Interviewer: A lone tyrosine sits among the glutamates of a helix on our target, an archaeal HicB-like antitoxin.

The target sequence is: MGKPKHYLDIVIVKEKLSTGRPVFVAHCTSLGITSQGSTVEDATKNIKEAIDLYLEECPEKVEEVTSESPPTFSFVEV

The starting antibody Fv, numbered sequentially along each chain, is: VH: EVQLVESGGGLVQPGGSLRLSCAASEITSRNFLDRWVRQAPGKGLEWVSDILLPQHKSYADSVKGRFSISRDNSKNTMYLQMSDLRAEDTAVYYCARRQAGSPAGMGVWGQGTTVTVSS VL: DIQMTQSPASLSASVGDRVTISCQASQDIGSRLNWYQHKPGRAPKLLIFDASKLHTGVPSRFSGSGSGTHFTLTISSLQPEDIATYYCLQRGIYPTTFGGGTKVEIK

This is the structural model for those sequences.
Amino acid sequence: MGKPKHYLDIVIVKEKLSTGRPVFVAHCTSLGITSQGSTVEDATKNIKEAIDLYLEECPEKVEEVTSESPPTFSFVEV
Amino acid sequence: EVQLVESGGGLVQPGGSLRLSCAASEITSRNFLDRWVRQAPGKGLEWVSDILLPQHKSYADSVKGRFSISRDNSKNTMYLQMSDLRAEDTAVYYCARRQAGSPAGMGVWGQGTTVTVSS
Amino acid sequence: DIQMTQSPASLSASVGDRVTISCQASQDIGSRLNWYQHKPGRAPKLLIFDASKLHTGVPSRFSGSGSGTHFTLTISSLQPEDIATYYCLQRGIYPTTFGGGTKVEIK
């Protein structure tokens, strides 16, 4: 491979504002970064933007917190 | 395009407290990195603190535990709460902002506000 | 923290002279180094980012080079308005740190 890809996981959850309107909150636990948007697409775009800004300022973090393969997610019902 | 204006500097005694403000001329919806940089008399520039998000703040070792950075996006204003001030904190304090999507290293700086810590 | 050593601490040159300022990082920072011009009572002004990229609106007489640990700022033909203190800033390893500055004066 000539150029490795880097992956970070995010989790998006639907929440409600005090007005009752829905909001989507994106979390990147590895970096402690949280963003939000009115849609899943907006929340994803916004957290990607914050992640990119952070990693450009702290380039040493890229190899520390990313992986070359997409992570596997699993869920359990409780 | 965005302009930054610092305020809140002044004369304070050692051990005192002071709150600096950095007001931005534009309301921005999203991601930017704000920082404080200072210059003591006769010295070079020194990084003090950064804020990306309320939970994502950093401090120079020389100010850690004494200074607290915060941001109120509804007022488009960043703050530096300074406590337990010492003579070596005497400096001109600049704020700077880098918006997401701008080229690396591109940022806007304010004109500075002067803090003097003296008996 | 990364130490940034600038040299010389000051210099005097004539209008039209070529001026070179160096900056040494204590560790490899790649090309993530910026150069700033600072005049008393004014905000610092970005000249060069990522070691060699000229910021918009900066005169072409300014140029930067280097990578790893050694970097230079060159003014090909010094002008009266270039009287200032010049700082390097590294952004390769957190936290961001500045060099001690180089004061440039006209003879």
């Amino acid at each position: 491979m000539g150029k490795p890809k880097h992956y970070l996981d995010i989790v998006i959850v639907k929440e409600k504002l005090s007005t009752g309107r829905p909001v989507f909150v994106a979390h990147c636990t590895s970096l402690g970064i949280t963003s939000q948007g009115s849609t899943v697409e907006d929340a994803t775009k916004n957290i990607k933007e914050a992640i990119d800004l952070y990693l450009e300022e702290c380039p040493e973090k890229v190899e520390e917190v990313t992986s070359e393969s997409p992570p596997t997610f699993s869920f359990v019902e409780v | 395009e965005v302009q930054l204006v610092e305020s809140g500097g002044g004369l304070v005694q050692p051990g005192g407290s002071l709150r600096l403000s950095c007001a931005a001329s534009e309301i921005t919806s999203r991601n930017f990195l704000d920082r404080w940089v200072r210059q003591a008399p006769g010295k070079g520039l020194e990084w003090v603190s950064d804020i990306l998000l309320p939970q994502h703040k950093s401090y120079a070792d020389s100010v850690k535990g004494r200074f607290s950075i915060s941001r109120d996006n509804s007022k488009n204003t960043m703050y530096l709460q300074m406590s337990d001030l010492r003579a070596e904190d005497t400096a001109v304090y600049y704020c700077a902002r880098r918006q997401a999507g701008s080229p690396a290293g591109m940022g806007v700086w304010g004109q500075g506000t002067t803090v003097t810590v003296s008996s | 923290d990364i130490q940034m050593t600038q040299s010389p601490a000051s210099l005097s040159a004539s209008v039209g002279d070529r001026v070179t300022i160096s900056c040494q990082a204590s560790q490899d920072i790649g090309s993530r180094l910026n150069w700033y011009q600072h005049k008393p009572g004014r905000a610092p002004k970005l000249l060069i980012f990522d070691a060699s990229k000229l910021h918009t609106g900066v005169p072409s007489r300014f140029s930067g080079s280097g990578s790893g640990t050694h970097f230079t700022l060159t003014i090909s033909s010094l002008q009266p308005e270039d009287i200032a203190t010049y700082y390097c800033l590294q952004r390769g390893i957190y936290p961001t740190t500045f060099g001690g500055g180089t004061k440039v004066e006209i003879k």

How should we read the results?

Designer: Every structure and binding outcome here is a computational estimate, and none has been measured. Each candidate is compared with the reference, the best design so far. Initially that is the starting Fv, which the model cannot place reliably on the target.

Interviewer: Take heavy-chain L33→T, R35→N and R98→K with light-chain Y94→I.

Designer: The original residues have no dependable contacts. The set is predicted to be damaging, and with the pose still uncertain, contacts cannot explain why.

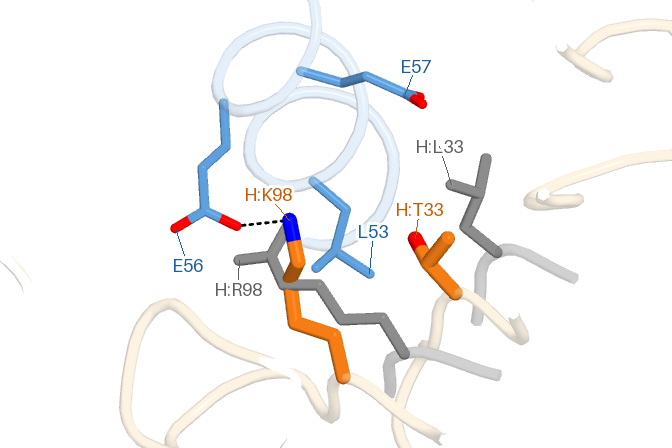
Heavy-chain R98→K and L33→T by target L53, E56 and E57, with old side chains gray, new ones orange and target residues blue. Throughout, dashed lines are the polar contacts of just the one model drawn; the description keeps to bonds found in a majority of the models.

Interviewer: What about heavy-chain R98→V and A104→K with light-chain R91→F and Y94→I?

Designer: Predicted affinity falls, and no clear pose emerges. Losing two arginines may be unhelpful against an acidic surface, but that is conjecture.

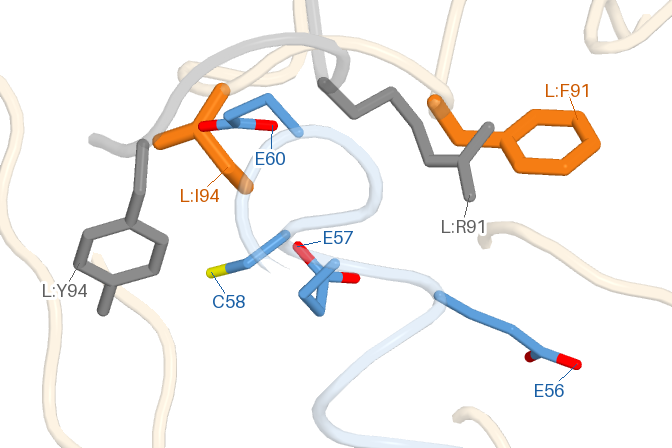
Light-chain Y94→I and R91→F by target E56, E57, C58 and E60.

Interviewer: And heavy-chain Q55→V, H56→F and A104→F with light-chain Y94→S?

Designer: Predicted binding is about the same. The added hydrophobic side chains do not settle the Fv into position.

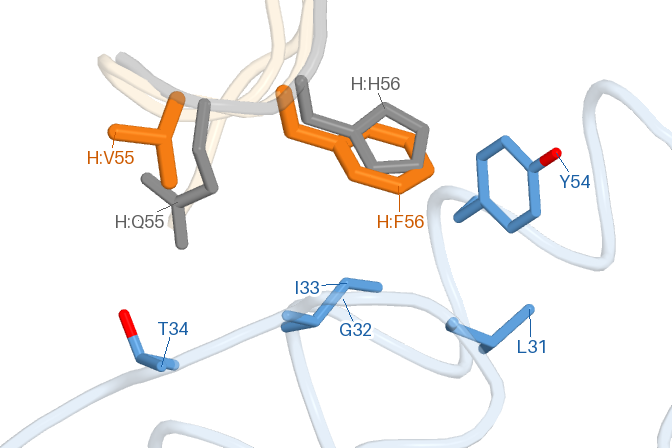
Heavy-chain H56→F and Q55→V by target L31, G32, I33, T34 and Y54.

Interviewer: Suppose the heavy chain takes N31→S, F32→Y and A104→L.

Designer: That is predicted to be tolerated, without gain or a trustworthy pose.

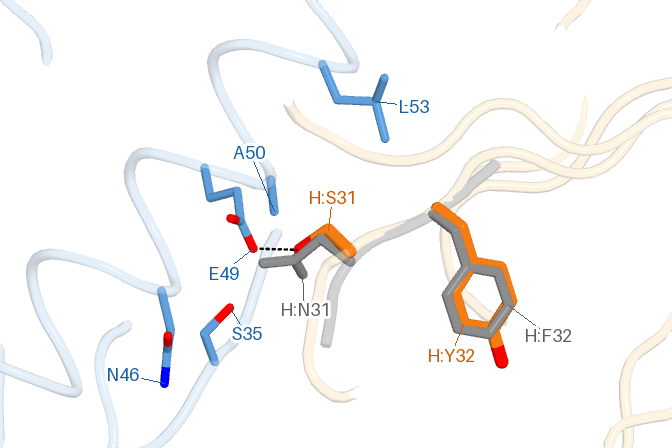
Heavy-chain N31→S and F32→Y by target N46, E49, A50 and L53.

Interviewer: How do heavy-chain N31→F, L33→Y and L53→D fare?

Designer: Two new rings and an acid leave predicted affinity essentially level, and placement stays unresolved.

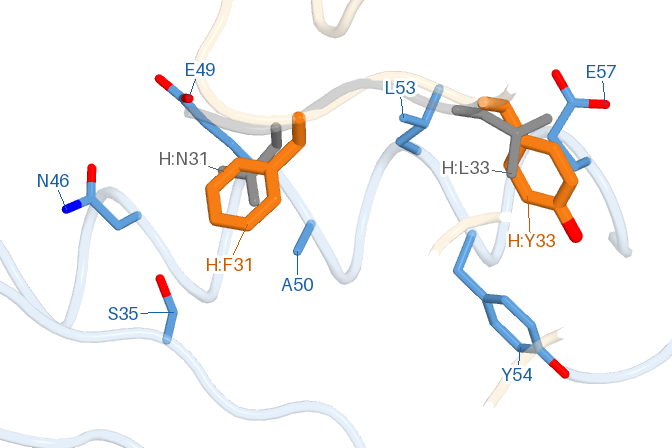
Heavy-chain N31→F and L33→Y by target E49, A50, L53, Y54 and E57.

Interviewer: And heavy-chain R30→H alone?

Designer: By the model, it is about as likely to bind as the reference. Neither residue can be assigned a partner.

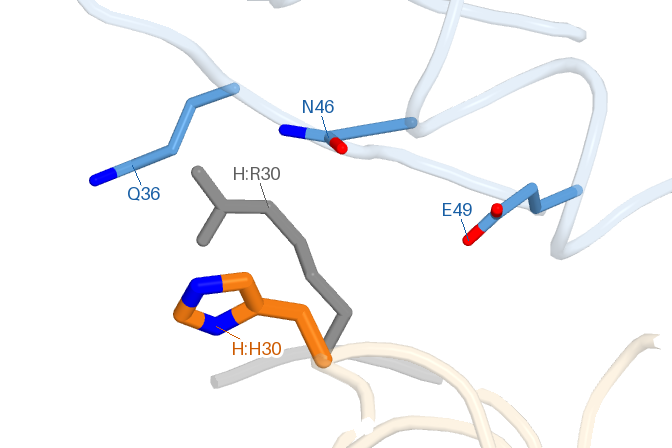
Heavy-chain R30→H by target Q36, N46 and E49.

Interviewer: What does light-chain I93→Q do?

Designer: This CDR-L3 isoleucine has no established contact. The candidate is predicted to bind more tightly and becomes the reference. A defined pose appears, with the glutamine resting against target E60. A polar amide plausibly suits that charged neighbor better than a hydrocarbon does, though one contact hardly explains the whole pose.

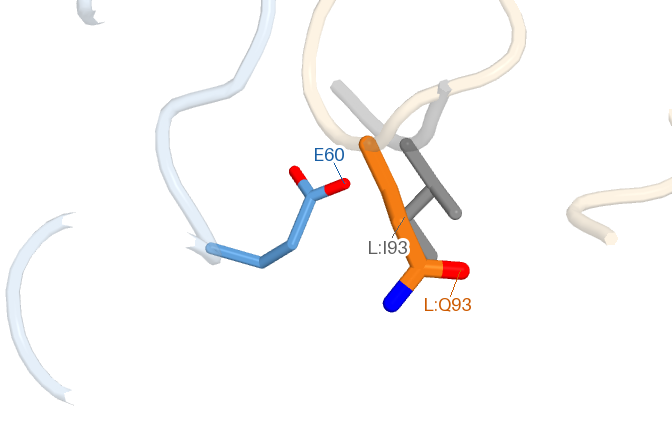
Light-chain I93→Q by target E60.

Interviewer: Now add heavy-chain N31→S, L52→I and A104→P with light-chain Y94→S.

Designer: Heavy-chain N31 hydrogen-bonds to target E49 and the N46 backbone, L52 lies against target I33 and L53, and A104 grazes target E56. Light-chain Y94 contacts target C58 and bonds to E60 through its backbone.

The set is predicted to stabilize the complex, and all four carry forward. Heavy-chain S31 keeps the E49 bonds but drops N46, I52 shifts to target Y54, and P104 still only grazes. Light-chain S94 adds a second hydrogen bond to target E60. Small hydroxyls suit carboxylates, which may explain the gain, although no substitution is isolated. Both serines appeared in earlier, neutral candidates, so context may matter.

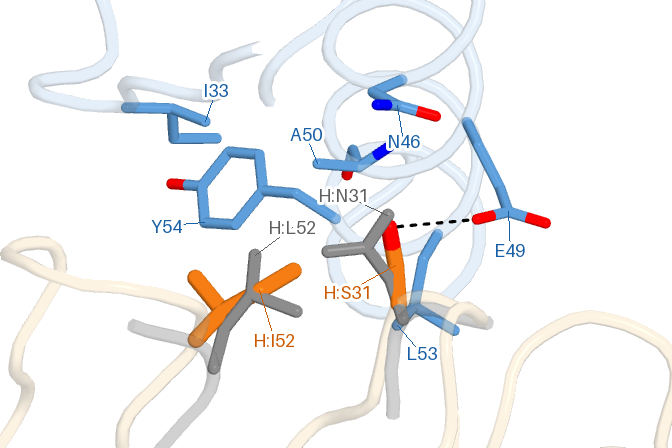
Heavy-chain N31→S and L52→I by target I33, N46, E49, A50, L53 and Y54.

Interviewer: What happens with heavy-chain S31→V and R98→K plus light-chain G92→A and S94→A?

Designer: The serines bond to target E49 and E60, and light-chain G92 brushes target P59 and E60. Heavy-chain R98, in CDR-H3, lies on target L53 and forms salt bridges with both E56 and E57.

This candidate is predicted to bind more weakly. Both hydroxyl bonds disappear, the lysine bridges only to E56, and light-chain A92 remains peripheral. Light-chain R32 and R91 each lose a salt bridge too. The thinner polar network is the likely cost.

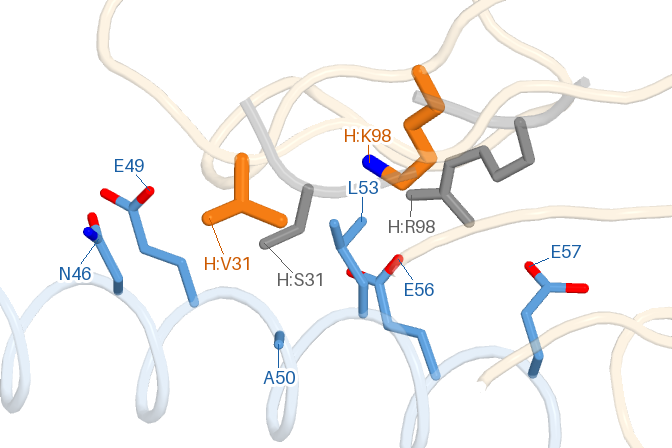
Heavy-chain S31→V and R98→K by target E49, A50, L53, E56 and E57.

Interviewer: Consider heavy-chain I52→L, R98→E and A100→Y with light-chain R32→K.

Designer: Besides R98's bridges, heavy-chain I52 touches target Y54 and A100 touches target E49. Light-chain R32 pairs with target E56 and contacts P59.

Together they are predicted to destabilize the complex. Heavy-chain L52 adds contact with target L53, and Y100 hydrogen-bonds to target D52. However, heavy-chain E98 puts a negative charge beside target E56, and light-chain K32 loses its pairing. Poorer charge matching probably outweighs the additions.

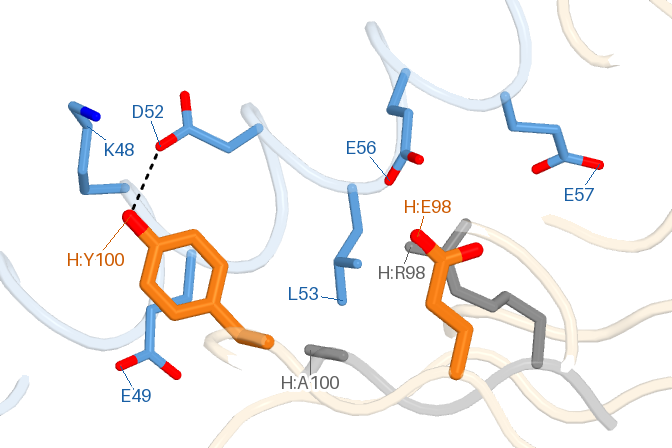
Heavy-chain A100→Y and R98→E by target E49, D52, L53, E56 and E57.

Interviewer: And heavy-chain S31→K, L53→F and R98→L with light-chain R91→K?

Designer: Heavy-chain S31 holds target E49, while heavy-chain L53 skims target I33 and T34. Both arginines bridge to target E56 and E57.

Predicted affinity falls sharply, and the model can no longer place the Fv reliably. Replacing both arginines may remove a central anchor, though the other substitutions could contribute.

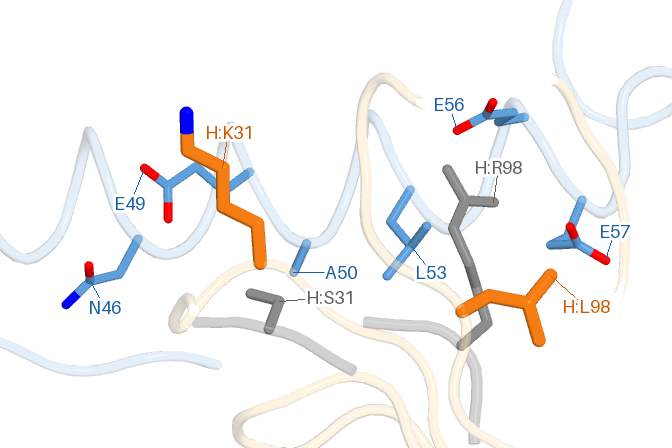
Heavy-chain S31→K and R98→L by target E49, L53, E56 and E57.

Interviewer: What about heavy-chain S29→N and F32→N with light-chain S94→D?

Designer: The heavy-chain pair only brush target E49 and L53, whereas light-chain S94 bonds twice to target E60. The candidate is less likely to bind, by the model. The aspartate sits near E60 without those bonds, suggesting repulsion. Heavy-chain N32 still brushes the target, but N29 loses touch and S31 releases target E49, so both ends of the interface suffer.

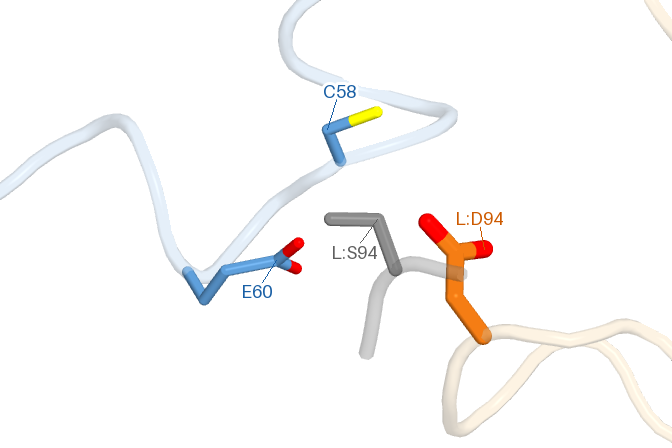
Light-chain S94→D by target C58 and E60.

Interviewer: How about heavy-chain L33→A, P54→G and H56→F?

Designer: Heavy-chain L33 rests on target E57 and P54 on target T34. Heavy-chain H56 touches target Y54 and hydrogen-bonds to the target's L31 backbone.

Predicted affinity rises greatly, making this the reference. The phenylalanine lies against target I33 and Y54, the alanine keeps its E57 contact, and the glycine has no lasting partner. Heavy-chain L53 also settles onto target I33, although light-chain R32 releases target E56. The smaller residues may let CDR-H2 seat its hydrophobic side chains better. Credit stays with the trio, especially as H56→F appeared in an earlier set without benefit.

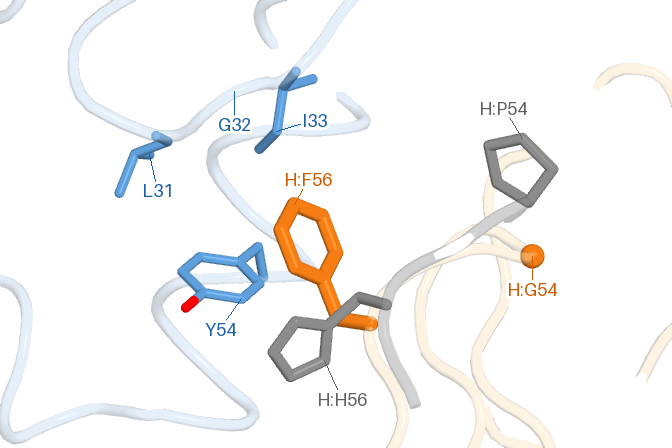
Heavy-chain H56→F and P54→G by target L31, G32, I33 and Y54, with the old binder overlaid on the new pose.

Interviewer: Take heavy-chain R30→L, S31→L, F56→P and R98→K.

Designer: Heavy-chain R30 and S31 grip target E49 by a salt bridge and hydrogen bonds, F56 covers target I33 and Y54, and R98 spans target E56 and E57.

The combination is predicted to be severely damaging. Heavy-chain L30 and P56 lose steady contact, L31 touches without hydrogen bonding, and K98 again bridges only to target E56. Weakening three anchors at once probably explains the size of the drop.

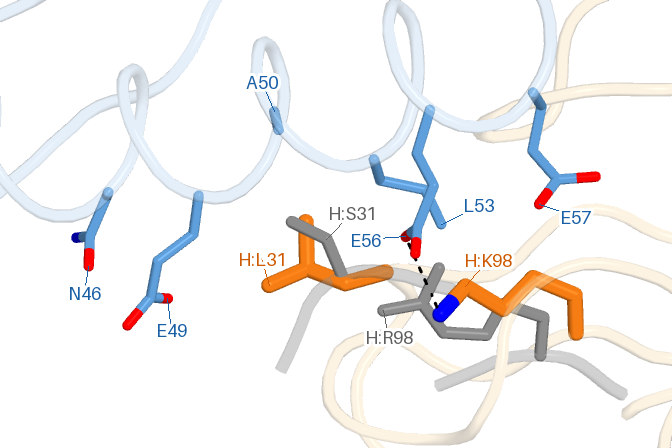
Heavy-chain S31→L and R98→K by target E49, A50, L53, E56 and E57.

Interviewer: And heavy-chain G107→Y?

Designer: This CDR-H3 glycine has no persistent target contact. Predicted binding hardly moves, so the reference stands. The tyrosine finds no partner either, apparently being too far away.

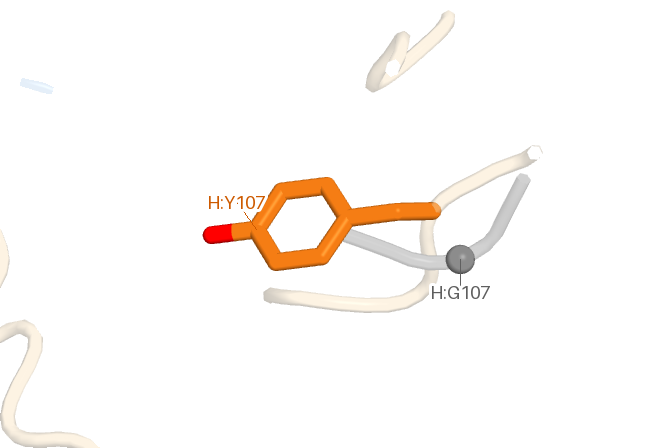
Heavy-chain G107→Y, with no target residue close enough to draw.

Interviewer: What of heavy-chain S29→G, R30→K, I52→R and F56→L?

Designer: Heavy-chain S29 skims target E49 and R30 pairs with it. Heavy-chain I52 contacts target Y54 and E57, and F56 contacts target I33 and Y54.

The candidate is predicted to bind far more weakly. Heavy-chain G29 grazes target N46, K30 keeps the bridge but approaches target K45, and S31 loses target E49. Heavy-chain R52 bonds to the target's E57 backbone but leaves Y54, while L56 misses target I33. Lost hydrophobic cover and hydrogen bonds probably both matter, so extra positive charge is no guarantee.

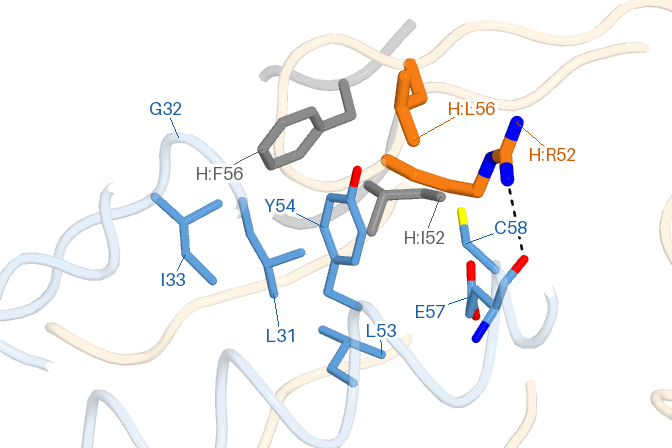
Heavy-chain I52→R and F56→L by target I33, L53, Y54, E57 and C58.

Interviewer: Which design comes out best overall?

Designer: The one carrying heavy-chain N31→S, L33→A, L52→I, P54→G, H56→F and A104→P with light-chain I93→Q and Y94→S. It is predicted to bind far more tightly than the start, with moderate confidence in the interface.

Its sequence is: VH: EVQLVESGGGLVQPGGSLRLSCAASEITSRSFADRWVRQAPGKGLEWVSDIILGQFKSYADSVKGRFSISRDNSKNTMYLQMSDLRAEDTAVYYCARRQAGSPPGMGVWGQGTTVTVSS VL: DIQMTQSPASLSASVGDRVTISCQASQDIGSRLNWYQHKPGRAPKLLIFDASKLHTGVPSRFSGSGSGTHFTLTISSLQPEDIATYYCLQRGQSPTTFGGGTKVEIK

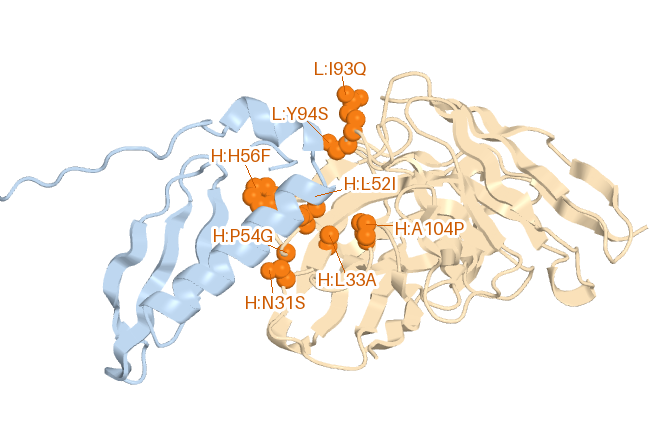
The whole final complex, with the target pale blue, the binder pale orange and side chains that differ from the start as orange spheres.

Interviewer: So what does this target want from a binder?

Designer: The predictions favor hydrophobic cover flanked by partners for the glutamates. Heavy-chain I52, L53 and F56 together cover target I33, A50, L53 and Y54, with small residues at heavy-chain 33 and 54 alongside and Q55 bonding to the target's G32 backbone. Arginines suit the acids: heavy-chain R30 for target E49, R35 for E57, and R98 for both E56 and E57. Serines at heavy-chain 31 and light-chain 94 supply hydrogen bonds to target E49 and E60. Glutamine is favored over isoleucine at light-chain 93, though it is not among the final contacts.

Most of this evidence comes from grouped substitutions. With that caution, the predictions disfavor acids facing the glutamates, replacing heavy-chain R98 even with lysine, removing the serine hydroxyls, and giving up the hydrophobic contacts with target I33 and Y54.